Target, a GrpB family protein: MGSKAVEVMPYDESWRQDFEEICCELKTALGKLALRIEHVGSTSVKGLSAKPVIDIDVVIKDYTVFDEVITALENRGYYYEGDLGIPEREAFGYVGREHLMKHHLYVCPENSRELKRHLLFRDHLRSHPEDAAEYSRIKEEGAALYPEDMDSYIKHKSPFIEKIYKEIGI

Starting binder, a nanobody (VHH) of 118 residues: QVQLQESGGGLVQAGGSLRLSCAASGTLVEILNVGWYRQAPGKERELVAGISFRGITYYADSVKSRFTISRDNAKNTVYLQMNSLKPEDTAVYYCAAALRGESGAAYWGQGTQVTVSS

This is the structural model for those sequences.
């Protein structure tokens, strides 16, 4: 068993500034290659309990610029890791970068289905505080029930996520 | 889980060389991204070199051309060759690693002291 504890904390207002700091560095590295840089995932929703990790989708035109994107990010100490089994969501890892909050970096072409899913889920929760509150409760419950069991924690959350996907048509 | 063990630190005169080793054991160690950090007294810890599971390397400007990071996948070991050492390189050196798909350092070694005397 790894040492991965389930980590959930109340929404932290500083996460907005943390995202902006990461975004600034990414804009410097990518310039016009990045059409947009989106804060996604639970830390992008005010009031939502979350693992303290900033999830980021960099939006690019399409794969014609992707080799340049890889080069620009690798020159800043990120590593291309492939899509990790999720089409049109390209993952970049790193080791350290302790001047920035922990983040997951993804690159998606503008027409990516995964990008659309991330944005629709985020936008739904931002505009439906009752769903965000219920999701917080479910996460906190799962973390209490399964504090050392990431698989069971993920399974605990899945029905809610699927319910929201159905409600928003994705 | 992943465990990291550093070795190879010590005392060396300015202009000399040392080779640090970071041996990884545990599950999925072949897909680790590995970085070497250093922390001098009174300073914040800084990333000096990194190597991805595919072998892509990164170097801080302060060590570029003097340090070389490499990996031996048969031994699950990452090396930091440090040449032309300066007193400013004196620090505790830490190996840090993350699994592919899990960004940031998730595993840390205990650290090994490097002291460069003038």
């Amino acid at each position: 068993m790894g040492s991965k504890a389930v980590e959930v904390m109340p929404y932290d207002e500083s996460w907005r500034q943390d995202f902006e700091e990461i975004c600034c560095e990414l804009k410097t590295a990518l310039g016009k290659l990045a059409l947009r840089i989106e804060h996604v995932g639970s830390t992008s929703v005010k009031g939502l309990s979350a693992k303290p990790v900033i999830d980021i989708d960099v939006v690019i035109k399409d794969y014609t610029v992707f080799d340049e994107v890889i080069t620009a990010l690798e020159n800043r100490g990120y590593y291309y890791e492939g899509d990790l089994g999720i089409p049109e969501r390209e993952a970049f890892g790193y080791v350290g970068r302790e001047h920035l909050m922990k983040h997951h970096l993804y690159v998606c072409p503008e027409n990516s289905r995964e990008l659309k899913r991330h944005l629709l889920f985020r936008d739904h929760l931002r505009s439906h505080p009752e769903d965000a509150a219920e999701y917080s409760r479910i996460k906190e419950e799962g973390a209490a029930l399964y504090p050392e069991d990431m698989d069971s924690y993920i399974k605990h959350k899945s029905p809610f996520i699927e319910k929201i996907y159905k409600e928003i048509g994705i | 889980q992943v465990q990291l063990q550093e070795s190879g630190g010590g005392l060396v005169q300015a202009g000399g060389s040392l080779r640090l080793s970071c041996a990884a054991s545990g599950t999925l160690v072949e897909i680790l991204n590995v970085g070497w950090y250093r922390q001098a007294p009174g300073k914040e810890r800084e990333l000096v070199a990194g190597i991805s599971f595919r072998g892509i390397t990164y170097y801080a400007d302060s060590v570029k051309s003097r340090f070389t990071i490499s990996r031996d996948n048969a031994k699950n070991t990452v090396y930091l060759q440090m040449n032309s050492l300066k007193p400013e390189d004196t620090a505790v050196y830490y190996c840090a690693a993350a699994l592919r798909g899990e960004s940031g350092a998730a595993y840390w070694g205990q650290g090994t002291q490097v002291t460069v005397s003038s």

The site spans the target's strand residues Tyr79 to Gly82, His103 and His104, with Glu74 on a helix. Loops supply Lys51, Val53, Tyr78, Leu84, Tyr94 to Gly96, Glu98 and Lys102. Residues are numbered sequentially along each chain, without an antibody numbering scheme, and every mutation is in the binder. All structures and mutation effects here are computed rather than measured.

Step 1. Ser103 in CDR3 has no contacts to assign, since the starting binder cannot be placed reliably on the target. Does S103P disrupt the binder's association with the target?

Prediction: No, association is promoted, and this design becomes the running best. Pro103 rests against the target's Val53, His103 and His104. Proline restricts the backbone and may hold CDR3 in a shape that suits this patch.

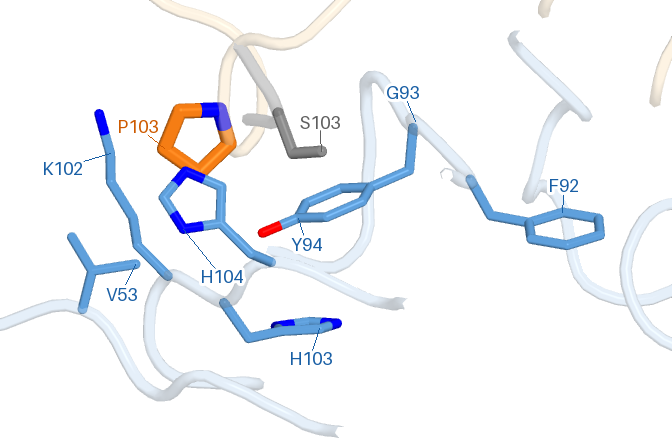
S103P near the target's Val53, His103 and His104, with the old side chain gray, the new one orange and target residues blue. Only one of the repeated predictions is pictured each time, with dashes for its possible hydrogen bonds; the text follows the consensus of the predictions, so the two can differ.

Step 2. In CDR2, Ile56 lies against the target's Glu74 and Tyr79, and Tyr58 against its Arg76 and Gly77. Tighter or looser binding after I56F and Y58N?

Prediction: Much looser, and both are dropped. The binder no longer docks convincingly. A rigid ring at 56 may fit poorly, or the ring lost at 58 may be missed; this step cannot separate the two.

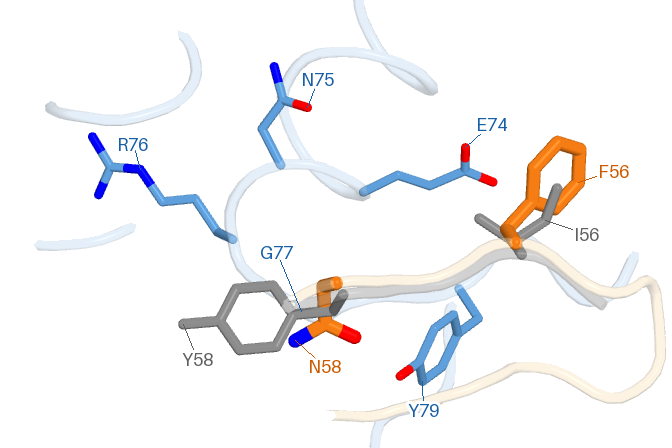
I56F and Y58N, laid onto the earlier pose, beside the target's Glu74 to Gly77 and Tyr79.

Step 3. Ala106 in CDR3 makes no lasting contact with the target. If the binder carried A106S, would its binding get stronger?

Prediction: Yes, it would get stronger, and A106S stays. Ser106 grazes the target's Lys102, while framework Leu47 now meets the target's Val95. Such a light touch explains little, so the gain may come from how the binder settles overall.

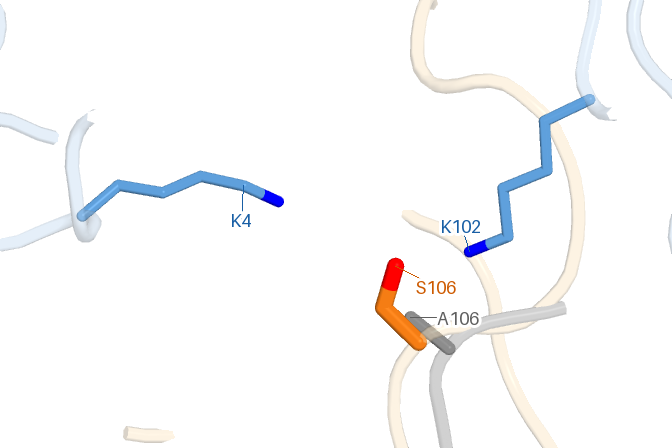
A106S with the target's Lys4 and Lys102.

Step 4. In CDR3, Gly104 brushes the target's Tyr94, and Tyr107 has no steady partner. Do G104D and Y107D disrupt association?

Prediction: Yes, severely, and the running best is unchanged. No reliable binding mode remains. The pair adds negative charge and removes a flexible glycine, which this version of the loop may not accommodate, but neither mutation can be blamed individually.

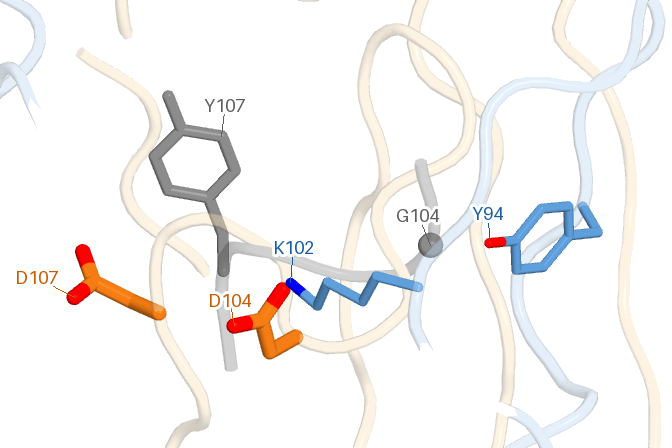
G104D and Y107D, laid onto the earlier pose, with the target's Tyr94 and Lys102.

Step 5. The binder's Gly104 still sits lightly against the target's Tyr94. Tighter or looser binding after G104I alone?

Prediction: Far looser, so glycine stays. The binder's placement becomes uncertain. A branched, nonpolar side chain may crowd the loop while offering nothing to the polar target groups nearby.

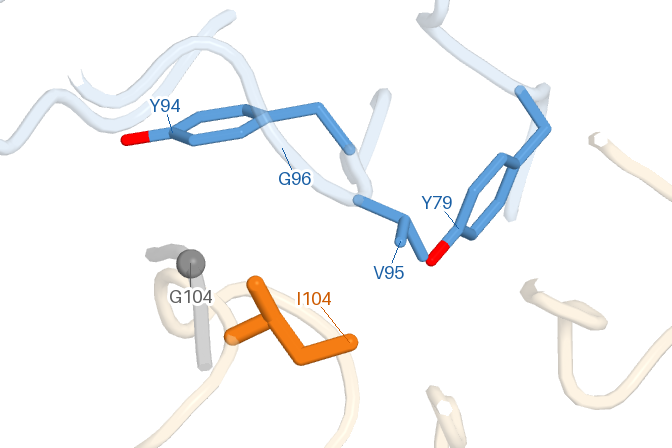
G104I with the target's Tyr79, Tyr94, Val95 and Gly96.

Step 6. Arg100 in CDR3 hydrogen-bonds to the backbone of the target's Glu81 and leans on Glu81 and Leu84, while the binder's Tyr107 has no regular contact. Would R100V with Y107D strengthen binding?

Prediction: Yes, it would strengthen, and both are carried forward. Val100 keeps only the packing against Glu81, and Asp107 finds no steady partner. The contacts do not explain the gain, though a compact valine may be easier to hold in place than a long arginine.

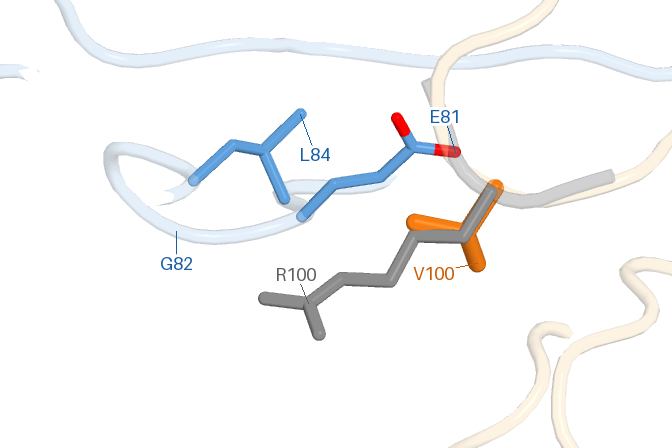
R100V beside the target's Glu81, Gly82 and Leu84.

Step 7. The binder's Ile56 contacts the target's Glu74 and Tyr79. In CDR3, Leu99 has no steady contact, Glu102 forms a salt bridge with the target's Lys4, and Gly104 skims the target's Tyr94. Do I56R, L99I, E102S and G104D together disrupt association?

Prediction: No, they promote it, and all four enter the running best. Arg56 forms a salt bridge with the target's Glu74, while Ile99 and Ser102 make no lasting contact. Asp104 pairs with the target's Lys51, hydrogen-bonds to Lys102 through the backbone and to His104, and nestles against Val53. In the framework, Arg45 gains a salt bridge to the target's Glu98, and Tyr37 trades its bonds to the target's Gly96 and Glu98 for one to the Arg97 backbone.

An acid suits the basic patch around Lys51, although no mutation is isolated here. G104D was part of the loss in step 4, so its value probably depends on the surrounding loop.

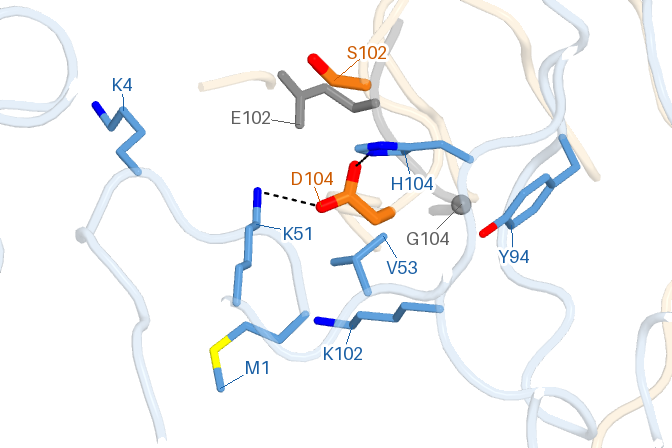
G104D and E102S with the target's Lys4, Lys51, Val53, Tyr94, Lys102 and His104.

Step 8. In CDR3, Ala98 just reaches the target's Tyr94 and Val95, and Gly101 makes a backbone hydrogen bond to the target's Glu81. Tighter or looser binding after A98Q and G101W?

Prediction: Much looser, and neither is kept. The complex loses its defined arrangement. Both mutations add considerable bulk close to the target, and either could push the loop away.

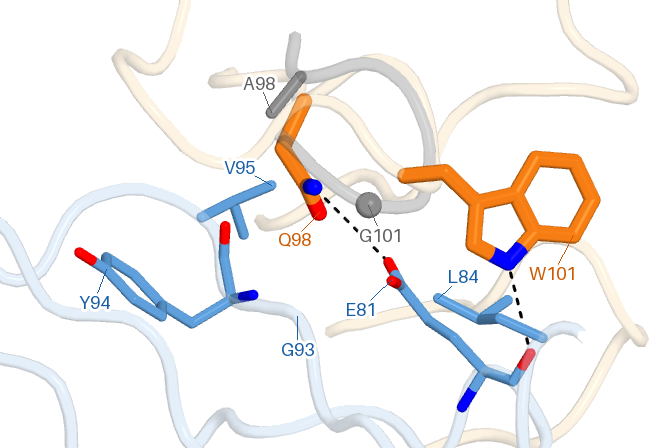
A98Q and G101W with the target's Glu81, Leu84, Tyr94 and Val95.

Step 9. Gly35 in CDR1 faintly touches the target's Val95, and Pro103 in CDR3 now lies against the target's Gly93, Tyr94 and His104. If the binder carried G35M and P103L, would binding get stronger?

Prediction: No, it would weaken sharply, so both are discarded. No dependable docking emerges. Methionine may lack room near Val95, and leucine gives up proline's backbone constraint; either could be responsible.

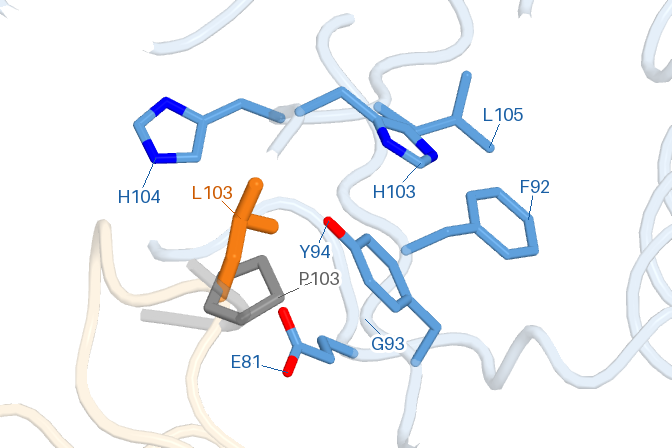
P103L among the target's Gly93, Tyr94, His103 and His104.

Step 10. Asn33 in CDR1 contacts the target's Tyr79 and hydrogen-bonds to its Glu81. The binder's Arg56 pairs with Glu74, Tyr58 covers Asn75 to Gly77, and Pro103 meets Gly93, Tyr94 and His104 on the target. Do N33M, R56K, Y58H and P103F disrupt association?

Prediction: Yes, badly, and the running best stands. The binder cannot be positioned with confidence. With all three CDRs altered the cause is unclear, though losing the Asn33 hydrogen bond or the proline are plausible candidates.

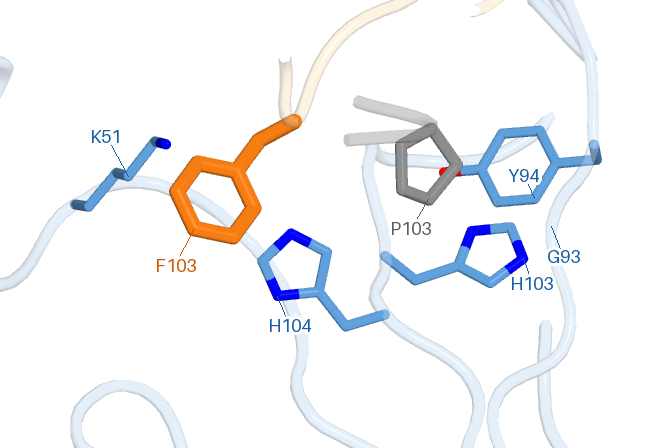
P103F, laid onto the earlier pose, near the target's Lys51, Gly93, Tyr94 and His104.

Step 11. The binder's Asn33 bridges the target's Tyr79 and Glu81. Tighter or looser binding after N33S alone?

Prediction: Far looser, and asparagine is retained. The binder docks differently, with Ser33 hydrogen-bonded to the target's Glu21. Serine is probably too short to serve both original partners, which suggests that Asn33 helps fix the orientation.

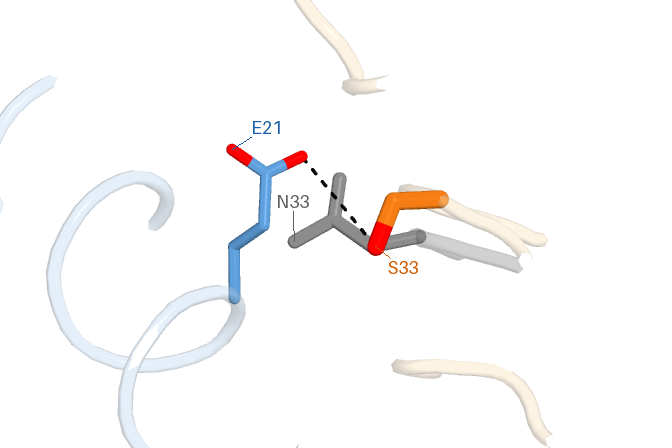
N33S beside the target's Glu21, with the old binder laid onto the new pose.

Step 12. Tyr58 in CDR2 lies across the target's Asn75, Arg76 and Gly77. Would Y58N by itself make binding stronger?

Prediction: No, it would weaken, and tyrosine stays. Asn58 hydrogen-bonds to the backbone of the target's Glu74, while the binder's Asp104 loses its packing against the target's Val53 and His104. With Arg56 as its neighbor, the small amide apparently does not make up for the ring's broad contact.

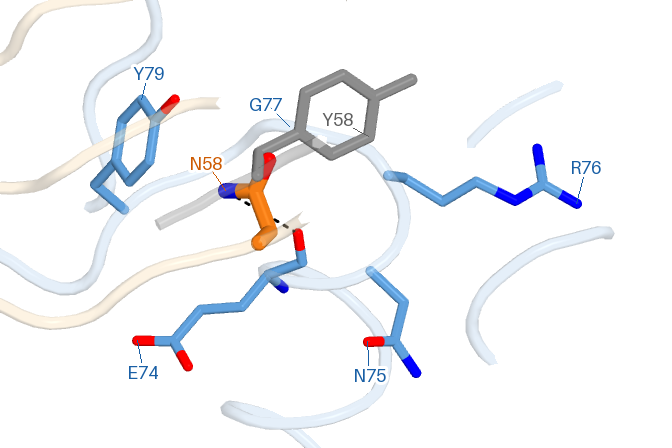
Y58N beside the target's Glu74 to Gly77 and Tyr79.

Step 13. Val34 in CDR1 has only glancing contact with the target's Tyr79 and Val95. Does V34M disrupt association?

Prediction: Yes, strongly, and it is dropped. Met34 makes a backbone hydrogen bond to Tyr79, and the binder's Asp104 gains a salt bridge to the target's Lys102. However, framework Tyr37 and Arg45 lose their bonds to the target's Arg97 and Glu98, and Tyr58 shifts from the target's Arg76 to Glu74. The longer side chain may unsettle the whole binding face.

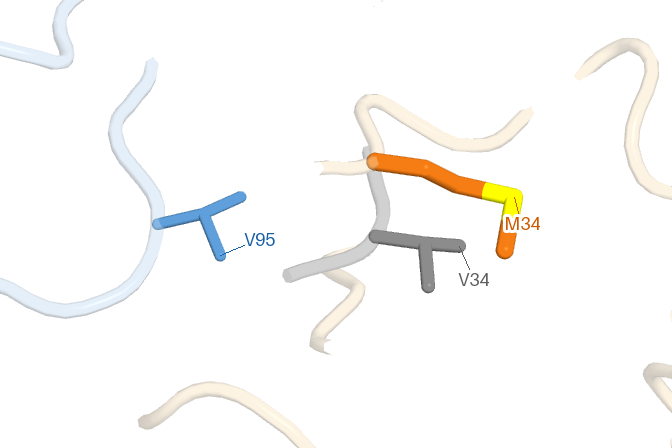
V34M near the target's Val95.

Step 14. The binder's Arg56 pairs with the target's Glu74, and Tyr58 rests on the target's Asn75 to Gly77. In CDR3, Ala98 grazes the target's Tyr94 and Val95, and Ala105 has no steady partner. Tighter or looser binding after R56L, Y58N, A98V and A105I?

Prediction: Tighter, and all four join the running best. Leu56 fits against the target's Glu74 and Tyr79, Asn58 hydrogen-bonds to Tyr79, and Val98 sits against Val95. Ile105 makes no lasting contact. Framework Tyr37 returns to the target's Gly96 and Glu98, giving up backbone bonds to Val95 and Arg97, and the Arg45 salt bridge goes.

Better nonpolar packing may outweigh the lost salt bridges, though the credit cannot be divided. Asn58 has a different partner than in step 12, so its neighbors seem to matter.

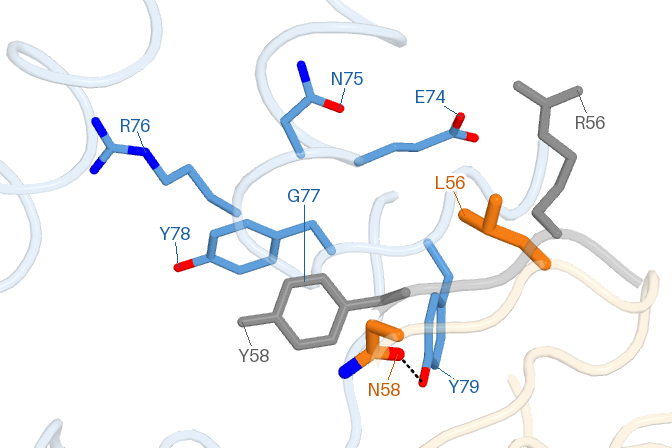
R56L and Y58N along the target's Glu74 to Tyr79.

Step 15. The binder's Val34 lightly touches the target's Val95, and Leu56 contacts the target's Glu74 and Tyr79. If the binder carried V34M and L56R, would binding get stronger?

Prediction: No, it would weaken, and neither is adopted. Arg56 keeps both contacts and restores the Glu74 salt bridge, while Met34 still only brushes Val95. Elsewhere, the binder's Tyr37 gains contact with Val95, and its Arg54 bonds to the target's Tyr80 backbone. These contacts do not explain the loss, but step 13 makes methionine the likelier cause.

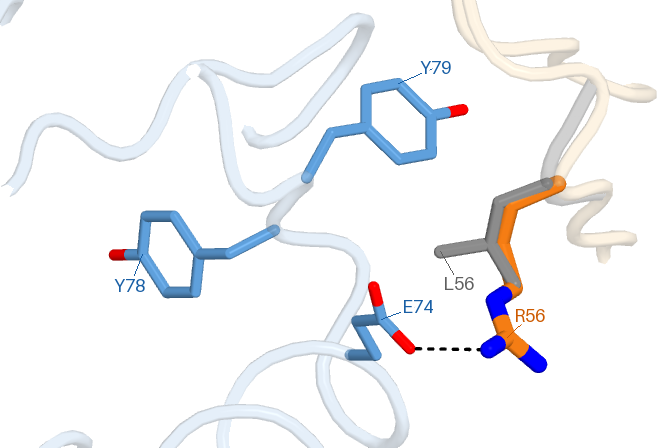
L56R beside the target's Glu74, Tyr78 and Tyr79.

The best design overall comes from step 14. It has a confidently modelled interface and is predicted to bind far better than the start.

Final sequence: QVQLQESGGGLVQAGGSLRLSCAASGTLVEILNVGWYRQAPGKERELVAGISFRGLTNYADSVKSRFTISRDNAKNTVYLQMNSLKPEDTAVYYCAAVIVGSPDISDWGQGTQVTVSS

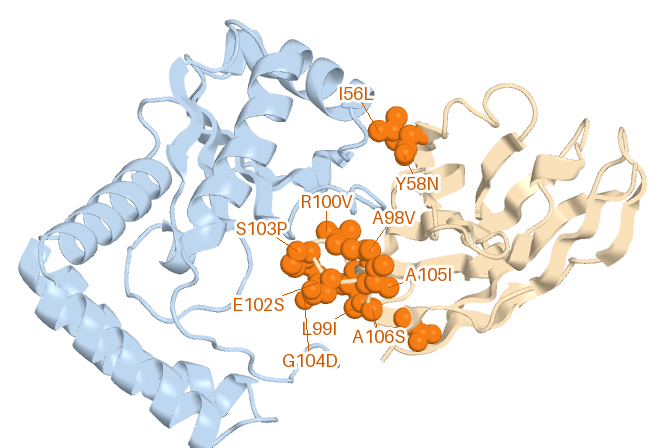
The final complex, with the target pale blue, the binder pale orange and side chains that differ from the start as orange spheres.

The predictions favor a binder that surrounds the target's Tyr79 and Glu81. Asn33 reaches both, Ser52, Leu56 and Asn58 gather around Tyr79, and Phe53, Val100 and the Gly101 backbone engage Glu81. The target's Val95 to Glu98 stretch suits nonpolar packing from the binder's Leu47 and Val98, with hydrogen bonds from Tyr37. The patch formed by the target's Lys51, Val53, Lys102 and His104 favors a rigid proline at binder position 103 and, in a suitable loop, an aspartate at 104 to pair with the lysines.

The predictions disfavor serine at binder position 33, methionine at 34 and isoleucine at 104. Bulky residues at 35, 101 and 103 also fare poorly, though they appear only in combinations. An added salt bridge or hydrogen bond is no guarantee of a predicted gain, and a mutation that loses in one setting can belong to a better design in another.